# Refining a nanobody against lipoate-protein ligase A

The surface that this nanobody covered on bacterial lipoate-protein ligase A centred on a helix and the loop that follows it. The helix presented aromatic and charged side chains interspersed with glycines, while the loop carried several small, nonpolar residues.

Target sequence: MEPPAWRLIDTGPLDGPRNMAVDEALLRHFGQGAAPVLRLYGWEPPAFSVGRFQKADEAIDRERCRRADIPVVRRITGGGLIYHGPELTYSLVCAPRHIAGARGVKESFRALTGFLFRFYGELGLAACWAADDAAGDARLGARTPLCFAGREESDIVIRGRKIGGNAQRRLRDAIFQHGSIPLADGVGEALPFFRSVPAGLREGTTDLAALGVAGGADRLRALLARSFSAAHGVALVPSELSPAERETADRLLRERYGNDDWNFGGENG

Starting nanobody: QVQLVESGGGLVQVGGSLRLSCVVSGSIFSLYVVGWYRQAPGKRREMVADITSLGKTHYAGSVKGRFTISRDNAKKTSYLQMNNVKPEDTGVYYCRLFSPGSYWGQGTQVTVSS

Modelled complex:
């Protein structure tokens, strides 16, 4: 009768390499009998993340990023380049059994992303999947090196514009997912670092400030957690990384995410 | 499993009133935003109004002040009260639940005649 419990870990903002190291550490330590995890975080300083298999130099100008001290980190999920400016970020790790009624990859992705519909709804915003956007279905599947510039069926759209991005990696006994909720316009901050700017980038994306949502990140994080609990029927138990998880995150930072061979070279391990 | 059924459409004279209803099967109604859209002949479907689970409303500029959206979570029903209707309000009206399942109703025709 008691709702199933998830660990809630709010690390606050960390730099990009540390964020990806923590996310992977949580995944590596998730095993049989482990409680599933919802992590809330942000990015300070702002950073780019690139997809697991993406050729980063084709999307961004590495030298401009270096001169501006803009970090670039490679994540363990697929997809394209994302700029992480002012945003609220989540990640989660669970087993398929923690997802009510969903067994397949697409079903688990949509089920796990569903709390964002309640979150946006509580802010007065009517969110939908891009595939279900009444105004436009012609842009689905468009290929682009910029994740937030392209539109996929399961992207979230508000008033015809894509908001944020979500990506999932499914392993045999674990599902990892993370996503961003932009609080303010990050596209303008990112433009100087692109190799080429896709047409219509700014018109195709939005953020909470552009949608009229004001307020501090603490309030929005609390609302996001409550929306997760309500939409998924789970209890969130405040938690911290375990000593083992911290040790693994530190090692991953030293050996992978702090390393240009991984961040720009990718899957040569 | 989740179904949305609109009713209340029909013929109405310019300046008149009409009330549309949308009944939603399923407990998820109270968790999500519900909205009304309309589609005039030869036009794309456009937003008319929506209302959050806690009652906050949003209206298209063309209907603000004339239409009122409401919801009754106990009856799992949304209402669209259309007052002072105009010829440009003619179209098929659809309700929509802004949930991960993306549910639409079948539509109900509203025809405004002079």
């Amino acid at each position: 009768m008691e709702p199933p419990a998830w660990r809630l870990i709010d690390t606050g903002p960390l730099d990009g390499p540390r964020n990806m190291a923590v996310d992977e550490a949580l995944l590596r330590h998730f095993g049989q009998g482990a409680a599933p995890v919802l992590r809330l975080y942000g990015w300070e300083p702002p950073a780019f993340s690139v997809g697991r298999f993406q050729k980063a130099d084709e999307a961004i100008d590495r030298e401009r990023c270096r001169r501006a001290d803009i970090p670039v980190v490679r994540r363990i999920t697929g997809g394209g380049l994302i700029y992480h400016g002012p945003e609220l970020t989540y990640s989660l790790v669970c087993a398929p059994r923690h997802i009510a009624g969903a067994r397949g990859v697409k079903e688990s992705f949509r089920a796990l992303t569903g709390f964002l519909f309640r979150f946006y709804g509580e802010l007065g915003l009517a969110a939908c999947w891009a595939a279900d956007d009444a105004a436009g279905d012609a842009r689905l599947g468009a290929r682009t090196p910029l994740c937030f510039a392209g539109r996929e069926e399961s992207d979230i759209v508000i008033r015809g514009r894509k908001i944020g991005g979500n990506a999932q990696r499914r392993l045999r006994d674990a599902i990892f997912q993370h996503g961003s909720i932009p609080l303010a316009d990050g596209v303008g901050e990112a433009l100087p670092f692109f190799r080429s700017v896709p047409a219509g980038l700014r018109e195709g994306t939005t953020d909470l400030a552009a949608l009229g949502v004001a307020g501090g990140a603490d309030r929005l994080r609390a609302l996001l957690a409550r929306s997760f609990s309500a939409a998924h029927g789970v209890a969130l138990v405040p938690s911290e990384l375990s000593p083992a998880e911290r040790e693994t995150a530190d090692r991953l930072l030293r050996e992978r995410y702090g390393n240009d061979d991984w961040n720009f070279g990718g899957e040569n391990g | 499993q989740v179904q949305l059924v609109e009713s209340g459409g029909g013929l109405v004279q310019v300046g008149g009133s009409l009330r549309l209803s949308c009944v939603v099967s399923g407990s998820i109604f109270s968790l999500y935003v519900v909205g009304w859209y309309r589609q005039a002949p030869g036009k794309r479907r456009e937003m008319v109004a929506d209302i959050t689970s806690l009652g906050k409303t949003h209206y298209a500029g063309s209907v603000k002040g004339r239409f009122t959206i409401s919801r009754d979570n106990a009856k799992k029903t949304s209402y669209l009260q259309m007052n002072n209707v105009k010829p440009e309000d003619t179209g098929v009206y659809y309700c929509r639940l802004f949930s991960p399942g993306s549910y639409w109703g079948q539509g109900t025709q509203v025809t405004v005649s002079s």

All structures and changes in binding were computational predictions, unconfirmed by measurement. Residues are numbered sequentially along each chain, without an antibody numbering scheme. Each step altered the incumbent, the best design up to that point, and was compared with it.

## Step 1: Lys56Arg

Lys56, in the binder's CDR2, only grazed the target's Gly124. Replacing it with arginine was predicted to impair binding, and the starting design remained the incumbent. The variant could not be placed reliably on the target. Both side chains are long and positive, and so marginal a contact did not explain the loss.

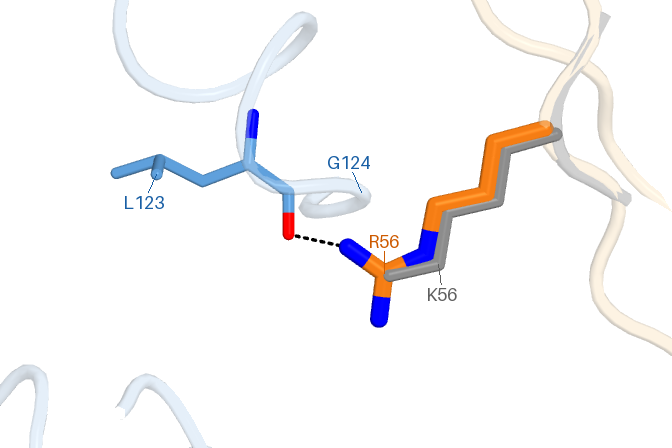
Lys56Arg beside the target's Leu123 and Gly124, with the old side chain gray, the new one orange and target residues blue. Each close-up shows one of several predicted models, with close polar atoms joined by dashes; the description keeps to bonds found in a majority of the models.

## Step 2: Leu31Ile, His58Tyr and Ser102Asn

In CDR1, the backbone of Leu31 hydrogen-bonded to the target's Arg118. His58 in CDR2 brushed the target's Arg159, and Ser102 in CDR3 lay against the target's Asp132 and hydrogen-bonded to it. The predicted effect of the three replacements on affinity was strongly beneficial, and the variant became the incumbent.

The binder shifted on the target. Ile31 rested on Arg118 and Glu122, Tyr58 lay against Arg159, and Asn102 kept both interactions with Asp132. Elsewhere, the binder's Asp50 formed a salt bridge with Arg159, its Val33 reached the target's Leu125, and its Ser53 hydrogen-bonded to the backbone of the target's Gly121. The added contacts plausibly accounted for the gain, but no single replacement could be credited.

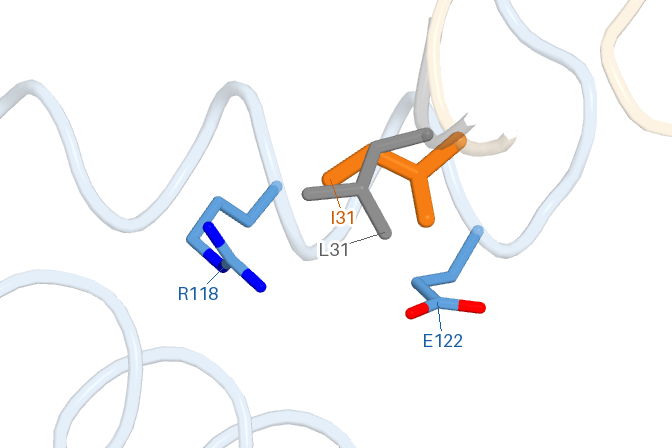
Leu31Ile beside the target's Arg118 and Glu122, with the old binder laid onto the new pose.

## Step 3: Ser53Asp, Leu54Val and Phe98Tyr

In CDR2, Ser53 bonded to the target's Gly121 backbone and Leu54 covered Gly124, while Phe98 in CDR3 rested on the target's Ala126. Where these replacements were made, predicted affinity fell sharply, and the incumbent stood.

Asp53 formed a salt bridge with Arg118 but also approached the like charge of Glu122. The shorter Val54 made no lasting contact, whereas Tyr98 stayed on Ala126. As the binder shifted, Ile31 left Glu122 and Val33 left Leu125, and new contacts with Arg118 and Gly121 apparently did not compensate. Repulsion and lost packing were both possible causes.

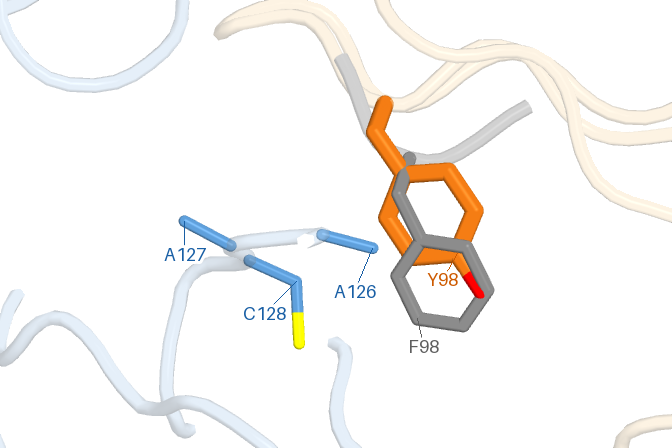
Phe98Tyr beside the target's Ala126, Ala127 and Cys128.

## Step 4: Tyr58Phe, Phe98Ile and Pro100Phe

Tyr58 lay against the target's Arg159 and Phe98 against Ala126. Pro100, in CDR3, touched the target's Gly114 and Phe117, and its backbone hydrogen-bonded to Trp129. In terms of predicted binding, these replacements made the binder far inferior to the incumbent, and none was kept.

No dependable arrangement of the complex emerged. Exchanging a compact, rigid proline for a bulky ring may have disrupted CDR3, although the lost hydroxyl at 58 or the lost ring at 98 could also have contributed.

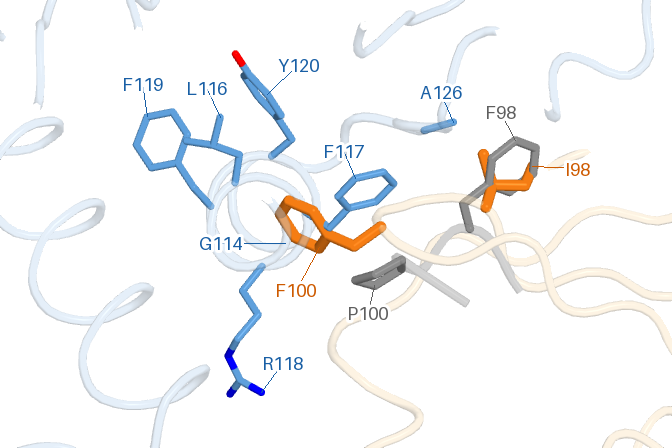
Pro100Phe and Phe98Ile laid onto the earlier pose, near target residues including Gly114, Phe117 and Ala126.

## Step 5: Tyr32His

Tyr32, in CDR1, leaned on Phe117 and Arg118 of the target helix. Incorporating histidine was expected to reduce affinity greatly, so tyrosine stayed. The variant's position on the target was uncertain. A smaller, more polar ring presumably covered this aromatic and cationic pair less well.

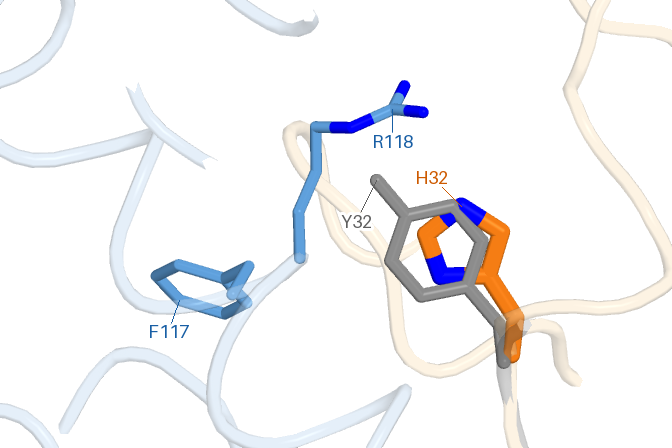
Tyr32His laid onto the earlier pose, beside the target's Phe117 and Arg118.

## Step 6: Phe98Leu

The ring of the binder's Phe98 rested on Ala126 in the target loop. Relative to the incumbent, the leucine variant was predicted to bind far worse, and it was discarded. It adopted no convincing binding mode. Since leucine is also hydrophobic, the site seemed to need the breadth or flatness of a ring.

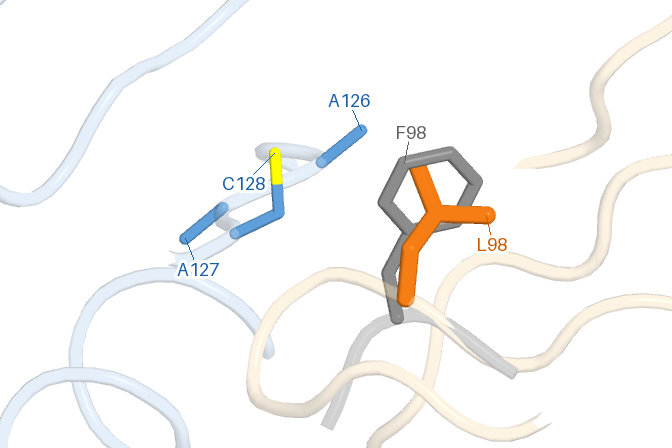
Phe98Leu laid onto the earlier pose, beside the target's Ala126, Ala127 and Cys128.

## Step 7: Tyr32Lys

This replacement again removed the binder's tyrosine from the target's Phe117 and Arg118. Lysine was computed to impair binding severely, and the incumbent was unchanged. No trustworthy placement was found. A flexible chain would offer Phe117 little surface and could bring a positive charge near Arg118. As with histidine, the loss suggested that tyrosine's broad ring mattered.

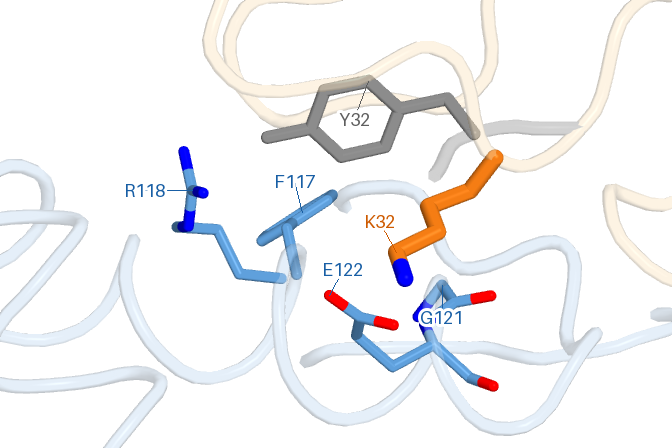
Tyr32Lys laid onto the earlier pose, near the target's Phe117, Arg118, Gly121 and Glu122.

## Step 8: Ser53Arg

The binder's Ser53 hydrogen-bonded to the backbone of the target's Gly121. The computed effect of arginine on affinity was detrimental, and serine was retained.

Arg53 lay against the target's Glu122 and formed a salt bridge with it. However, the Gly121 bond disappeared, Ile31 lost Glu122 and Leu54 lost Gly124. An exposed ion pair, which competes with water, was apparently worth less than the close fit that serine allowed.

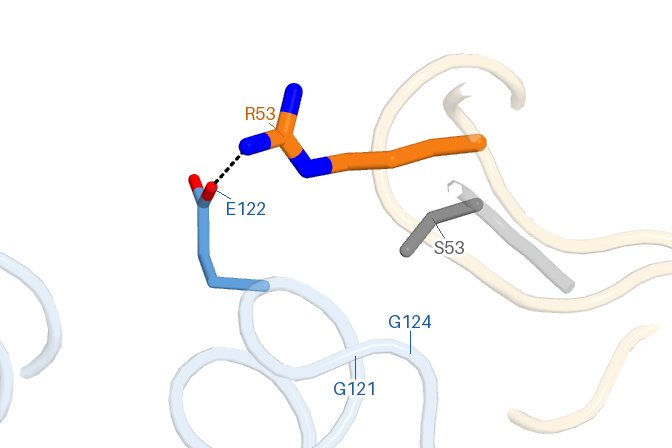
Ser53Arg beside the target's Gly121, Glu122 and Gly124.

## Step 9: Arg96Tyr

Arg96, at the base of CDR3, hydrogen-bonded to the backbone of the target's Asp132. Where tyrosine took its place, modelled affinity dropped steeply, and the incumbent held. The complex could not be modelled with assurance. A stiff ring probably could not reproduce arginine's reach and its bond to the target backbone.

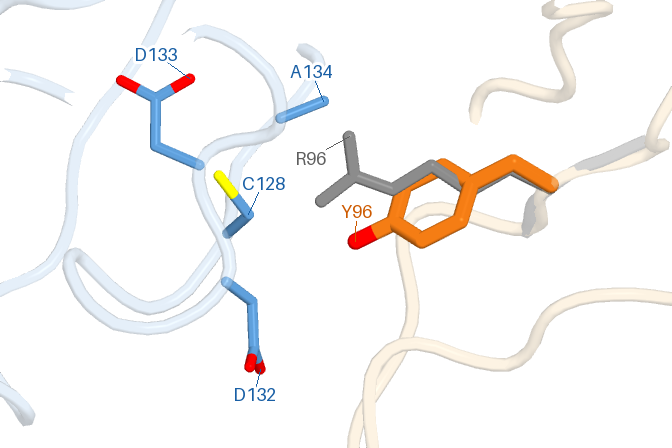
Arg96Tyr laid onto the earlier pose, near the target's Cys128, Asp132, Asp133 and Ala134.

## Step 10: Lys56Arg

The replacement from step 1 was now made in the design from step 2, whose Lys56 had no persistent contact with the target. In terms of predicted binding, arginine made the binder superior to the incumbent, and it was carried forward.

Arg56 had no persistent contact either, so the interface did not explain the gain. The reversal from step 1 suggested that a replacement's effect can depend on the surrounding sequence.

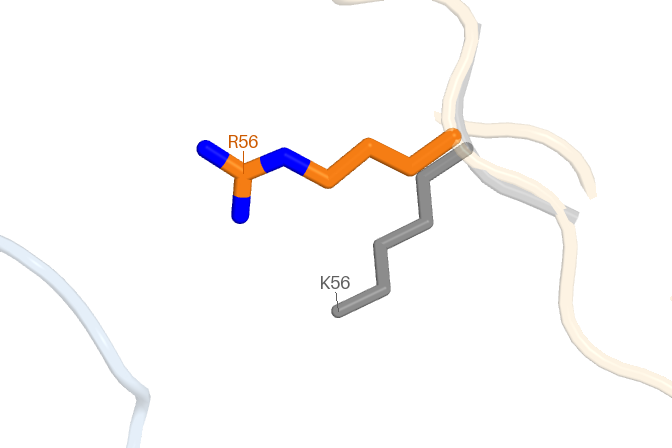
Lys56Arg, with no target residue close enough to be drawn.

## Step 11: Phe98Tyr

Phe98 still rested on the target's Ala126, and this time tyrosine was introduced alone. Incorporating it was expected to leave affinity about the same, so the incumbent kept phenylalanine.

Tyr98 preserved the Ala126 contact, although Tyr58 parted from Arg159 and Asn102 lost its hydrogen bond to Asp132. Tolerance of tyrosine but not leucine supported a need for an aromatic ring. It also suggested that the loss in step 3 arose mainly from the CDR2 replacements.

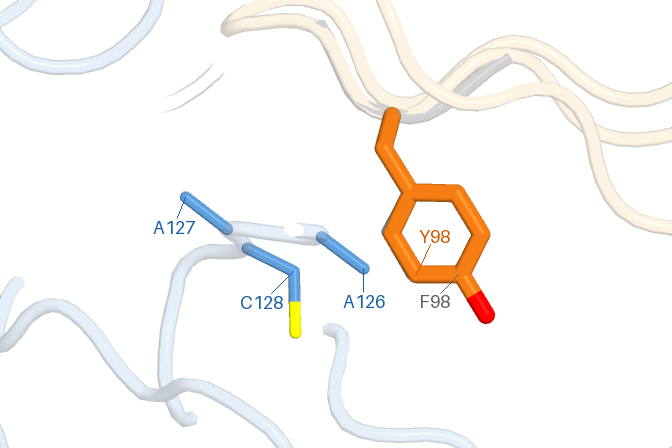
Phe98Tyr beside the target's Ala126, Ala127 and Cys128.

## Step 12: Ser99Trp

Ser99, in CDR3, made only glancing contact with the target's Phe117. Relative to the incumbent, the tryptophan variant was expected to bind much more weakly, and it was dropped. Its orientation on the target was left unresolved. With Phe98 and Pro100 both held against the target, there was likely no room between them for so large a side chain.

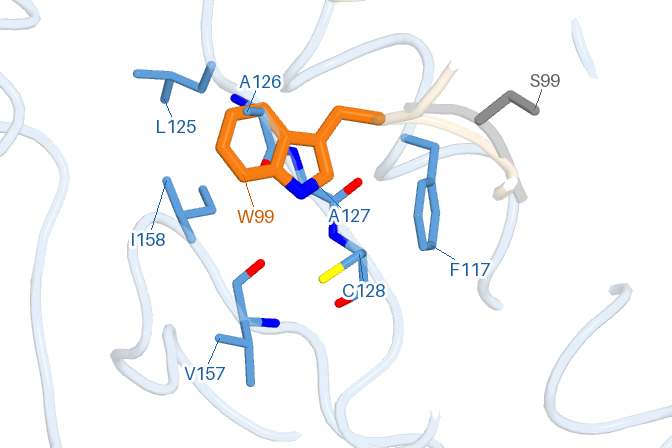
Ser99Trp laid onto the earlier pose, near target residues including Phe117, Leu125, Ala126 and Ile158.

## Step 13: Val33Ala

Val33, in CDR1, touched Leu125 and Ala126 of the target loop. Trimming it to alanine was predicted to improve binding, and this variant became the incumbent. Ala33 kept the contact with Ala126 and gave up Leu125. Fewer contacts could not by themselves explain the gain, though a smaller side chain may have let the loop sit more comfortably.

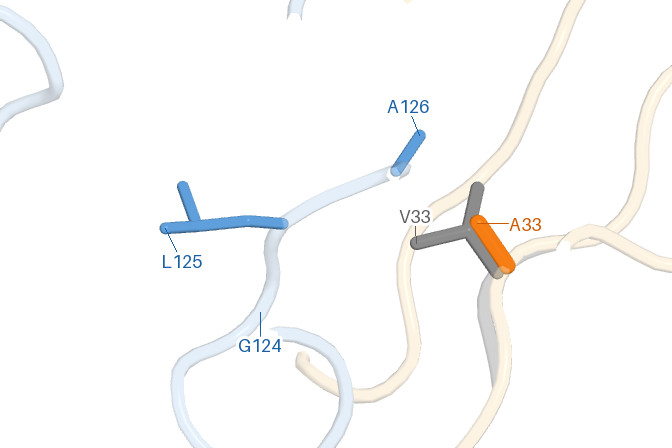
Val33Ala beside the target's Gly124, Leu125 and Ala126.

## Step 14: Tyr32Glu, Arg96Ile and Phe98Leu

The binder's Tyr32 lay on the target's Phe117, Arg96 bonded to the Asp132 backbone, and Phe98 covered Ala126. The predicted effect of these replacements on affinity was strongly detrimental, and all were rejected.

No credible complex was obtained. Two rings and a hydrogen-bond donor had gone at once, so the blame could not be divided, although Phe98Leu alone had produced a large predicted loss in step 6.

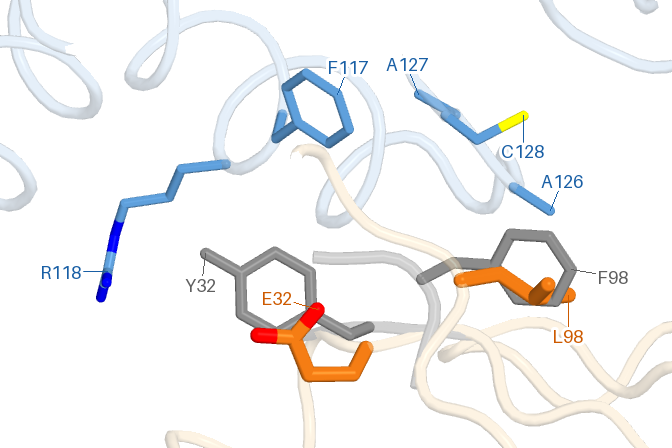
Phe98Leu and Tyr32Glu laid onto the earlier pose, near target residues including Phe117, Arg118 and Ala126.

## Step 15: Tyr58Lys

The binder's Tyr58 lay against the target's Arg159. Where lysine replaced it, predicted affinity declined sharply, and tyrosine was kept. Lys58 still touched Arg159 but set one positive charge beside another, and Ile31 lost Glu122. Repulsion had probably replaced a favorable pairing of an aromatic ring with a cation.

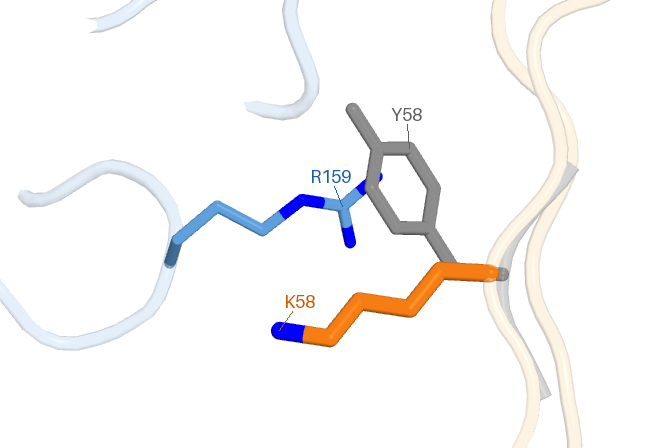
Tyr58Lys beside the target's Arg159.

## The resulting design and what the target wants

The best design was the incumbent from step 13, carrying Leu31Ile, Val33Ala, Lys56Arg, His58Tyr and Ser102Asn. It was predicted to bind far better than the starting nanobody, with a confidently modelled interface.

Final nanobody: QVQLVESGGGLVQVGGSLRLSCVVSGSIFSIYAVGWYRQAPGKRREMVADITSLGRTYYAGSVKGRFTISRDNAKKTSYLQMNNVKPEDTGVYYCRLFSPGNYWGQGTQVTVSS

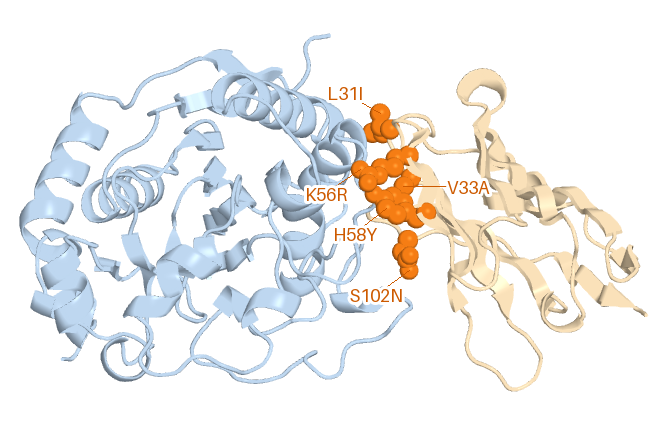
The final complex, with the target pale blue, the binder pale orange and side chains that differ from the start shown as orange spheres.

Along the target helix, the predictions favored the binder's Tyr32 against Phe117 and a small hydrogen-bonding residue, Ser53, at the Gly121 backbone. Ile31 on Arg118 and Glu122, and Pro100 on Gly114 and Phe117, completed this patch, though neither was varied alone. Over the target loop, the predictions favored an aromatic ring at binder position 98 and a small alanine at 33, both on Ala126, with Thr52 and Leu54 covering Gly124.

The target's Arg159 was paired with the binder's acidic Asp50 and aromatic Tyr58, and its Asp132 with the hydrogen-bonding Arg96 and Asn102. Arginine at 56 was favored only in the later background, for no evident reason.

The predictions argued against giving up tyrosine at 32, the ring at 98 or arginine at 96, and against bulk at 99, a positive charge at 58 or a charged side chain at 53. On this surface, they favored a close fit over a new salt bridge gained at the expense of existing contacts.